# Designing a nanobody against a Megasphaera DUF3343 protein

The target is a DUF3343 domain-containing protein from Megasphaera.

Target sequence: MTERYGLILFPETREAMTAEKEGRAHGLSVRIVPTPGKLVASCGFSLRYDLTGEDELYQFLQHLSVRTDGWYHASRQGLRTDYERWK

Starting nanobody, with each chain numbered sequentially: QVQLQESGGGLVQAGGSLRLSCAASGQTSRIAIMGWFRQAPGKEREFVALIDFKGDITYYADSVQGRFTISRDNAETTVYLQMNSLKPEDTAVYYCAAFPKSLRNPGSGHLYWGQGTQVTVSS

Co-folded model of the target and the binder:
């Protein structure tokens, strides 16, 4: 019953929106979500992604020079979600 | 404290249009971004559109780009979502959201949500 996924924080809203648009156009499974309140963040929007494509997404955003403000692995069980910083 | 009230939802045939409104009240001077999310039955809440009050910069989900337009009334903290060329897959409860200027302190309550308005698009 534990859901696991990736989450990317960004320094600015435009970076988050660019990452989602370009990632989806490239066929990657990503979507914009509100930044979780328990994480320290500069931007209210984050990108949720499937962990199975994590390495591809990471290289893709590096290629596009999209700035990020942390990559997290989330573990959600019921109403509780725990985050562990990956990069 | 901020309160959000959505209005304008309803039943419309495919190809039709609706305009949603979201009025913010309370301590609205601290709102930096307002927008819309939607949730269809059995699905997770998904991003639709937002407007960043700094420069009135707008962003849209790919699924609504070119069909939906977000705007705001500067004098009153109210945002609108003009929804044109509606499709049955746009059927959902639409939620207004407001994001404060500062998110640097962790904690619940930085994000405000309305109670939602139902949009139903029939074929």
């Amino acid at each position: 019953m534990t859901e696991r996924y990736g989450l990317i924080l960004f320094p600015e809203t435009r970076e988050a929106m660019t990452a989602e648009k370009e990632g989806r156009a490239h066929g990657l499974s990503v979507r914009i979500v509100p930044t979780p309140g328990k994480l320290v963040a500069s931007c209210g929007f984050s990108l949720r992604y499937d962990l199975t494509g994590e390495d591809e997404l990471y290289q893709f955003l590096q290629h596009l020079s999209v700035r990020t403000d942390g990559w997290y692995h989330a573990s959600r069980q019921g109403l509780r979600t725990d985050y562990e910083r990956w990069k | 404290q901020v309160q959000l009230q959505e209005s304008g939802g309803g039943l419309v045939q495919a190809g039709g249009s609706l305009r949603l409104s979201c009025a913010a009240s309370g301590q609205t001077s601290r709102i930096a971004i307002m927008g819309w999310f939607r949730q269809a039955p059995g699905k997770e809440r998904e991003f639709v559109a937002l407007i960043d009050f700094k420069g009135d910069i707008t962003y849209y989900a790919d699924s609504v780009q070119g069909r939906f337009t977000i705007s705001r009334d500067n004098a009153e903290t109210t945002v609108y979502l003009q929804m044109n060329s509606l499709k049955p897959e746009d059927t959902a409860v639409y939620y207004c959201a407001a994001f404060p200027k500062s998110l640097r302190n962790p904690g619940s309550g930085h994000l405000y949500w309305g109670q939602g308005t139902q949009v139903t698009v029939s074929s």

All structures and binding outcomes here are computed predictions, not laboratory measurements.

## The binder's CDR loops

Q: Binder Y59 in CDR2 rests on target M17, and binder P106 in CDR3 on target V40. What do Y59F and P106A do together?

A: They rank far worse than the start, with no reliable pose to inspect. Losing the tyrosine hydroxyl may matter, but this trial cannot separate the changes.

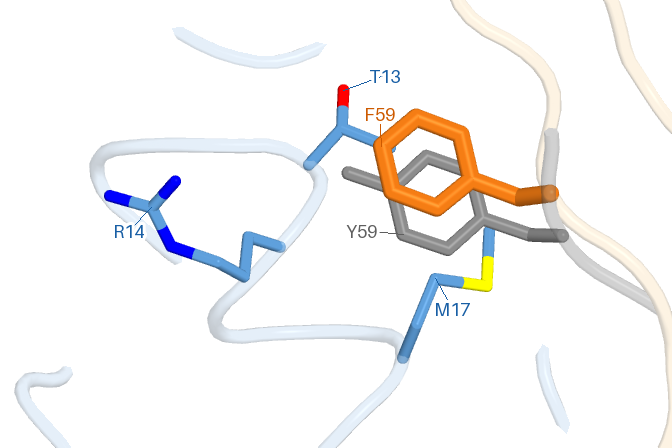
Y59F near target T13, R14 and M17, with the old side chain gray, the new one orange and target residues blue. Dashes in these pictures mark polar contacts in a single prediction; some don't hold up in repeat predictions, and the text doesn't count them.

Q: Binder I33 in CDR1 lies against target F45, while binder G107 makes a backbone hydrogen bond with target G37. How do I33V and G107S fare?

A: They are predicted to improve binding, and this design becomes the current lead. The smaller V33 still meets target F45, while S107 only grazes target G37. These contacts do not explain the gain.

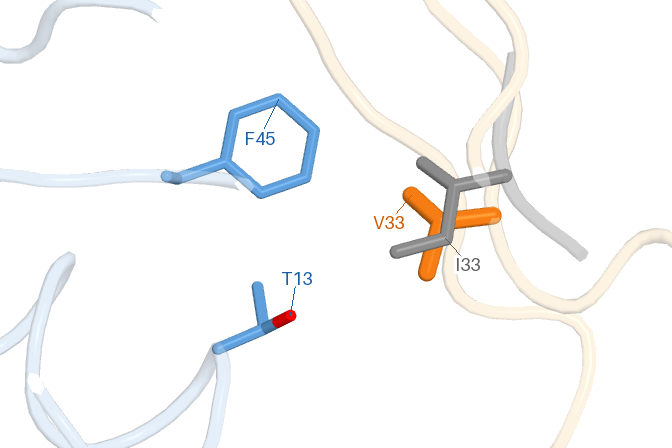
I33V beside target T13 and F45.

Q: In CDR3, L103 contacts target S42, and L111 covers target P34 and F45. What follows from L103Y and L111R?

A: The modelled interaction gets weaker. Y103 brushes target A41 and S42, while R111 hydrogen-bonds to the backbone of target T35 and leans on P36. Removing leucine from a nonpolar patch is a plausible cost, though either change could be responsible.

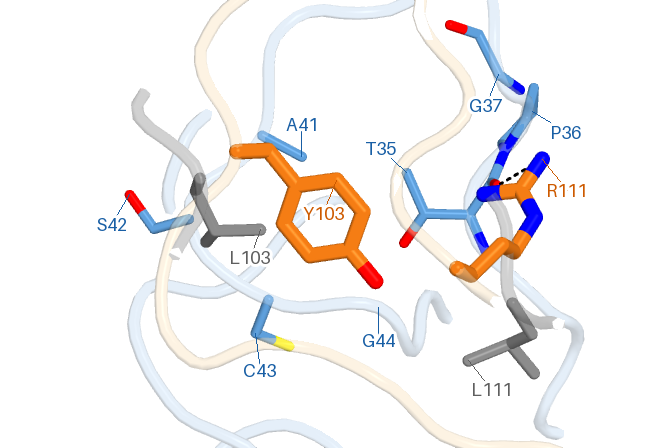
L111R and L103Y with target T35, P36, A41 and S42.

## The margins of CDR2 and CDR3

Q: Binder D52 lightly touches target T13, and binder G109 skims target T35 and G44. How does D52H with G109S compare with the current lead?

A: It ranks far worse, and the nanobody cannot be placed with confidence. Both new residues are larger, so crowding is possible, but no contacts are available to confirm it.

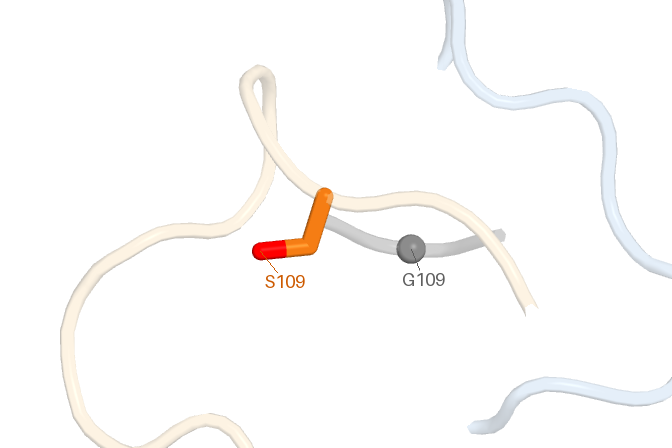
G109S, with the variant laid onto the earlier design's pose.

Q: G55 in CDR2 has no consistent contact with the target. What is the effect of G55V?

A: This change is predicted to impair binding. V55 just reaches target R14, and binder F37, F99 and L111 gain contacts with target V33, S42 and G44, respectively. Added contacts do not account for a loss; perhaps the loop needs a backbone shape that glycine adopts more easily.

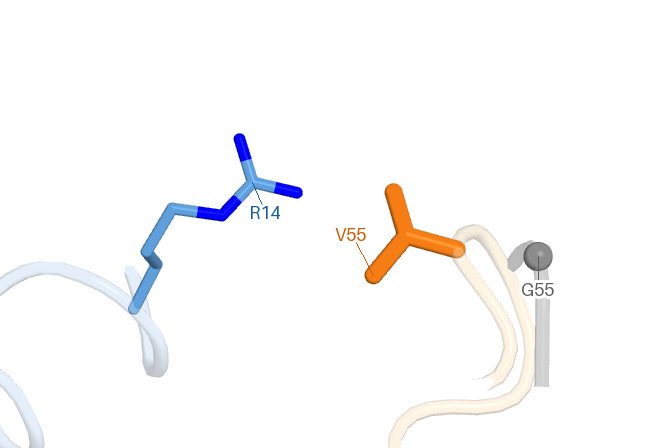
G55V near target R14.

Q: Binder D52 still grazes target T13, as binder G109 does target T35 and G44. What happens with D52S and G109S?

A: Predicted binding diminishes sharply, and no dependable pose emerges. G109S is common to this trial and the D52H pair, but both also remove the aspartate, so the cause stays open.

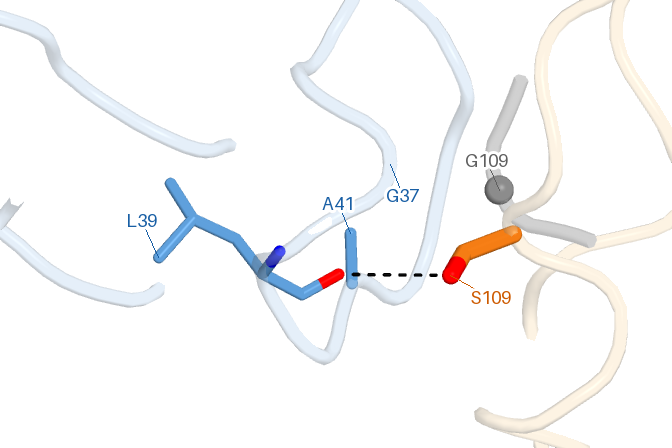
G109S with target G37, L39 and A41.

## CDR3 and the target loop from V40 to G44

Q: Neither R104 nor S108 in CDR3 touches the target steadily. What comes of R104S and S108V?

A: The modelled interaction gets much stronger, and both changes enter the current lead. S104 still has no steady partner, but V108 settles against target V40 and A41. Target S42 gains packing from binder F99 and hydrogen bonds with binder K101 and S107. Valine may offer a nonpolar foothold that draws the loops together, although its effect is not isolated from R104S.

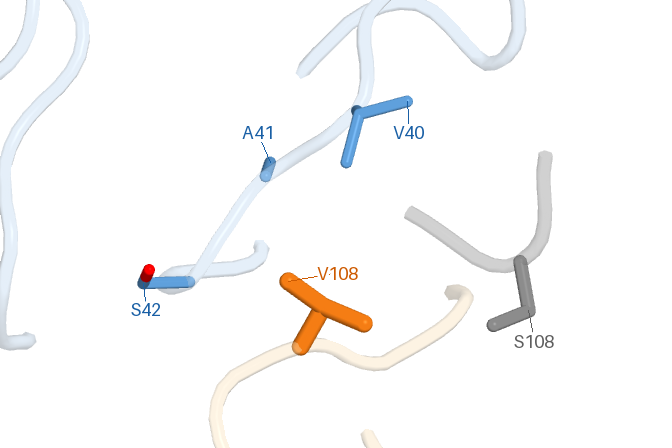
S108V with target V40, A41 and S42, the old binder laid onto the new pose.

Q: F99 in CDR3 lies along target S42, C43 and G44. How does F99D rank?

A: It ranks better and is carried forward. D99 hydrogen-bonds to the backbone of target G44, and the pose shifts. Binder H110 now meets target G37, while the two hydrogen bonds to target S42 and the packing of binder V108 against target A41 are lost. A carboxylate is a good acceptor for a backbone NH, which probably suits this loop better than an aromatic ring.

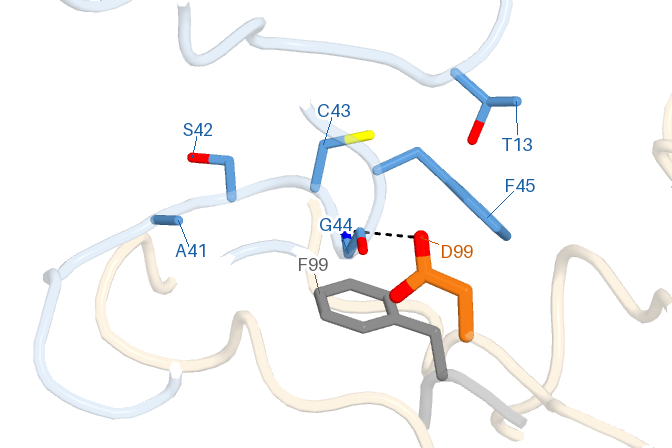
F99D among target T13, S42, C43, G44 and F45.

## Around target M17, G44 and F45

Q: L50 in CDR2 contacts target T13, M17 and F45, and L111 in CDR3 contacts target P34, G44 and F45. What do L50Y and L111F do?

A: The pair ranks far worse than the current lead and yields no trustworthy pose. Aromatic rings may be too bulky for one or both of the spaces that leucine fills around target F45.

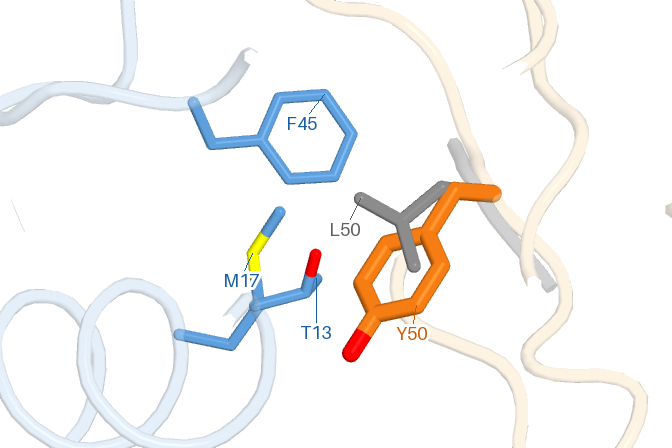
L50Y with target T13, M17 and F45.

Q: Binder Y59 rests on target M17, and binder G109 now has no steady contact. What is predicted for Y59G with G109L?

A: They are predicted to diminish binding. L109 reaches target A41, S42 and C43, but G59 hardly meets target M17, and binder L50 loses target T13. The new loop packing may not repay the loss of the ring against the target helix.

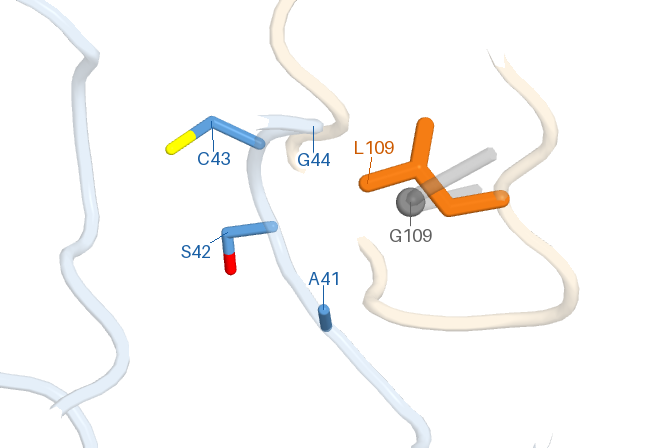
G109L beside target A41, S42, C43 and G44.

Q: With binder G109 lacking a steady partner and binder L111 on target P34, G44 and F45, how do G109H and L111H fare?

A: The modelled interaction gets much weaker. H109 contacts target S42 and C43, while H111 keeps target G44 and F45 but loses P34. Binder P106 gains target V40, and binder L50 and H110 lose target T13 and G37, respectively. A polar ring may replace leucine poorly at 111, though H109 could also disturb the loop.

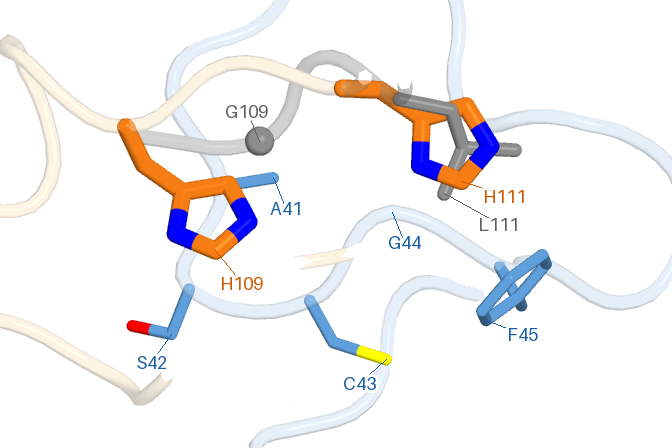
G109H and L111H with target S42, C43, G44 and F45, the old binder laid onto the new pose.

Q: Binder Y59 sits on target M17, and binder D99 bonds to the backbone of target G44. What results from Y59I and D99L?

A: This design ranks far worse. I59 contacts target M17, E20, K21 and I32, and L99 contacts target T13, G44 and F45. A salt bridge forms between binder D52 and target R14, but the one between binder E44 and target R31 disappears, along with the binder L50 and H110 contacts to target T13 and G37. Leucine's side chain cannot make aspartate's hydrogen bond, which may be part of the cost.

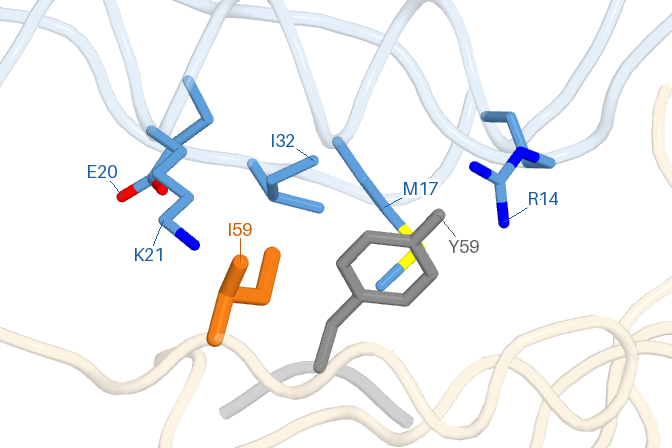
Y59I with target M17, E20, K21 and I32.

## Binder P106 to V108, and CDR2

Q: P106 in CDR3 only skims target V40, A41 and S42. What does P106S do?

A: Predicted binding is essentially unchanged, and the current lead keeps proline. S106 grazes target A41, suggesting that little depends on this side chain.

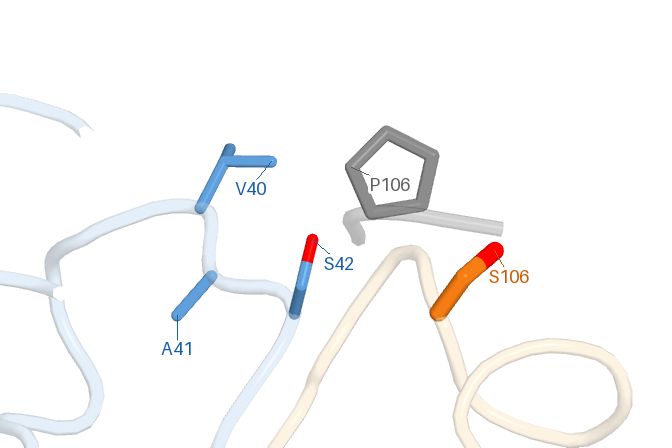
P106S near target V40, A41 and S42.

Q: Binder L50 lies against target T13, M17 and F45, while binder P106 skims target V40 to S42. How does L50Y with P106T compare?

A: It ranks worse. Y50 keeps target T13 and M17 but loses F45, and T106 has no steady contact. Binder F47 and D99 pick up target F45 and C43, respectively, and binder D52 pairs with target R14. The likelier cost is at 50, where tyrosine no longer spans the target's helix and strand.

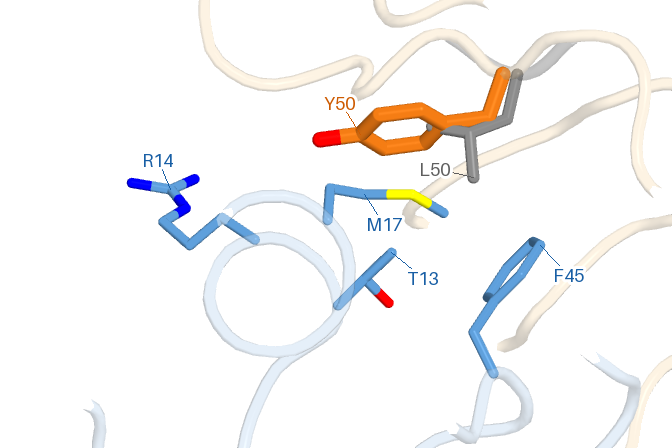
L50Y with target T13, R14, M17 and F45.

Q: What if binder P106, with its light touch on target V40, A41 and S42, takes the change P106Y?

A: The ranking stays about level, and the change is not kept. Y106 finds no lasting contact, so this position probably has room for side chains of very different sizes.

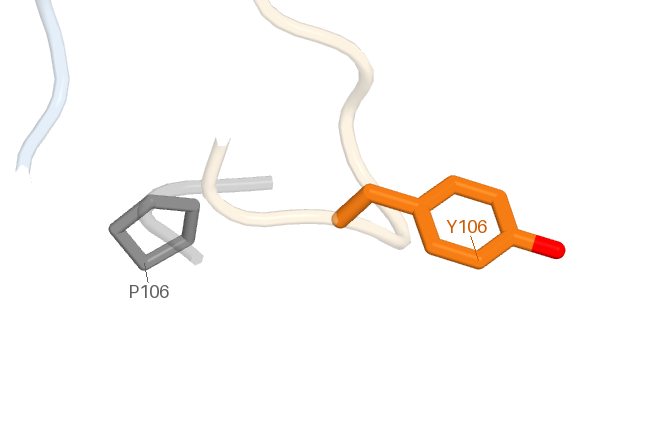
P106Y, with the old binder laid onto the new pose.

Q: T58 in CDR2 has no steady target contact, and V108 in CDR3 now only brushes target A41. What follows from T58P and V108P?

A: They are predicted to boost binding, and both join the current lead. P58 makes no steady contact, while P108 rests on target V40. Binder K101 gains target G44, binder S102 makes a backbone hydrogen bond with target S42, and binder L103 reaches target E12, though binder L50 loses target T13. Proline restricts the backbone and may hold CDR3 in a suitable shape, but either change could contribute.

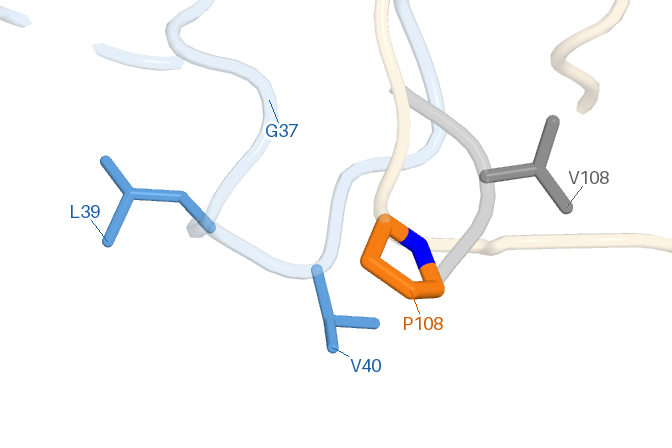
V108P with target G37, L39 and V40, the old binder laid onto the new pose.

## The target helix and the P34 and F45 patch

Q: Binder V33 contacts target F45, and binder L50 spans target M17 and F45. How do V33T and L50Y fare?

A: They are predicted to impair binding severely. T33 only grazes target T13 and F45, and Y50 contacts target T13 and M17. Binder D99 and K101 lose their packing with target F45 and G44, respectively. Both changes add a hydroxyl, and poorer nonpolar cover for target F45 is a likely reason.

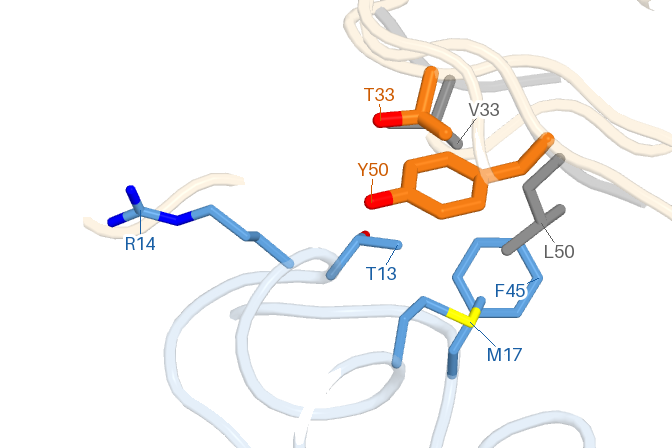
L50Y and V33T with target T13, R14, M17 and F45.

Q: Binder L50 touches target M17 and F45, and binder L111 touches target P34, G44 and F45. What comes of L50P and L111Y?

A: The result ranks far worse, without a credible pose. Proline could distort the strand at 50, or tyrosine could crowd the site at 111; the trial does not tell these apart.

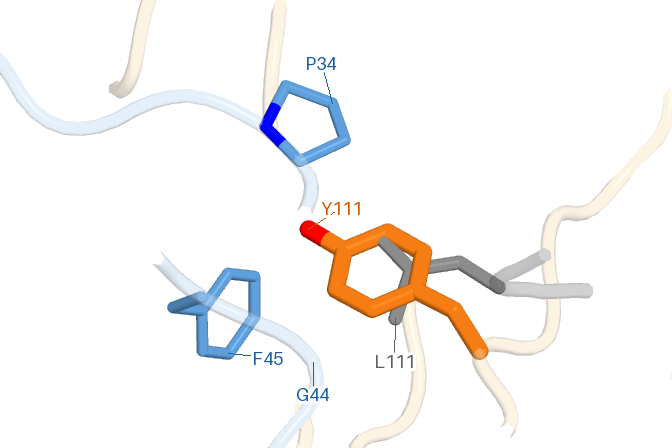
L111Y with target P34, G44 and F45.

Q: Binder Y59 now lies across target T13, R14 and M17. What does Y59L do on its own?

A: The modelled interaction becomes far weaker. L59 contacts target M17, E20 and K21, further along the helix. Binder D52 gains target M17 and a salt bridge to target R14, which also bonds to the backbone of binder K54. Meanwhile binder F47 loses target M17, and binder K101 loses target A41 and S42. Tyrosine may help seat the nanobody so that it meets both helix and loop.

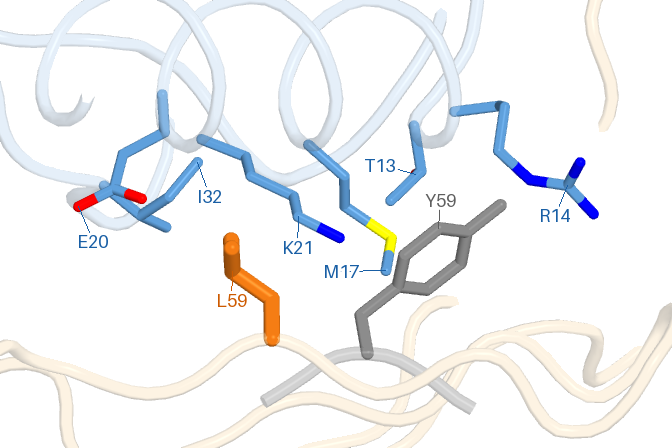
Y59L with target T13, R14, M17, E20 and K21.

## The whole interface

The best design overall carries I33V, T58P, F99D, R104S, G107S and S108P, the last reached by way of valine. It ranks far better than the start, and its interface is predicted with confidence.

Final sequence: QVQLQESGGGLVQAGGSLRLSCAASGQTSRIAVMGWFRQAPGKEREFVALIDFKGDIPYYADSVQGRFTISRDNAETTVYLQMNSLKPEDTAVYYCAADPKSLSNPSPGHLYWGQGTQVTVSS

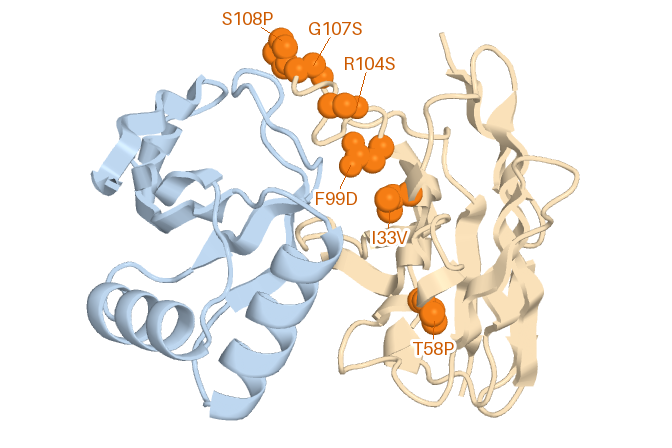
The final complex, with the target pale blue, the binder pale orange and side chains that differ from the start as orange spheres.

The predictions favor modestly sized aliphatic side chains around target F45: binder V33, L50, which also reaches target M17, and L111, which also reaches target P34. Against the target helix at T13, R14 and M17, they favor tyrosine at binder 59.

The binder's framework adds aromatic packing, with F37 on target P34 and F45, F47 on target M17 and I32, and W113 on target P34. Binder E44 and D62 form salt bridges with target R31 and R24, respectively. No trial tests these positions.

Along the target loop from G37 to G44, the predictions favor a CDR3 that engages the backbone. Binder D99 does so with its side chain, while binder S102, S107 and G109 bond through their own backbones. A compact nonpolar residue at binder 108, valine or proline, appears to suit target V40, whereas binder 106 tolerates serine or tyrosine.

The predictions argue against valine at binder 55 and leucine at binder 59, each tested alone. Every design that replaces binder L50, D52, G109 or L111 also ranks lower, but those changes always come in pairs, so the case for avoiding each is less certain.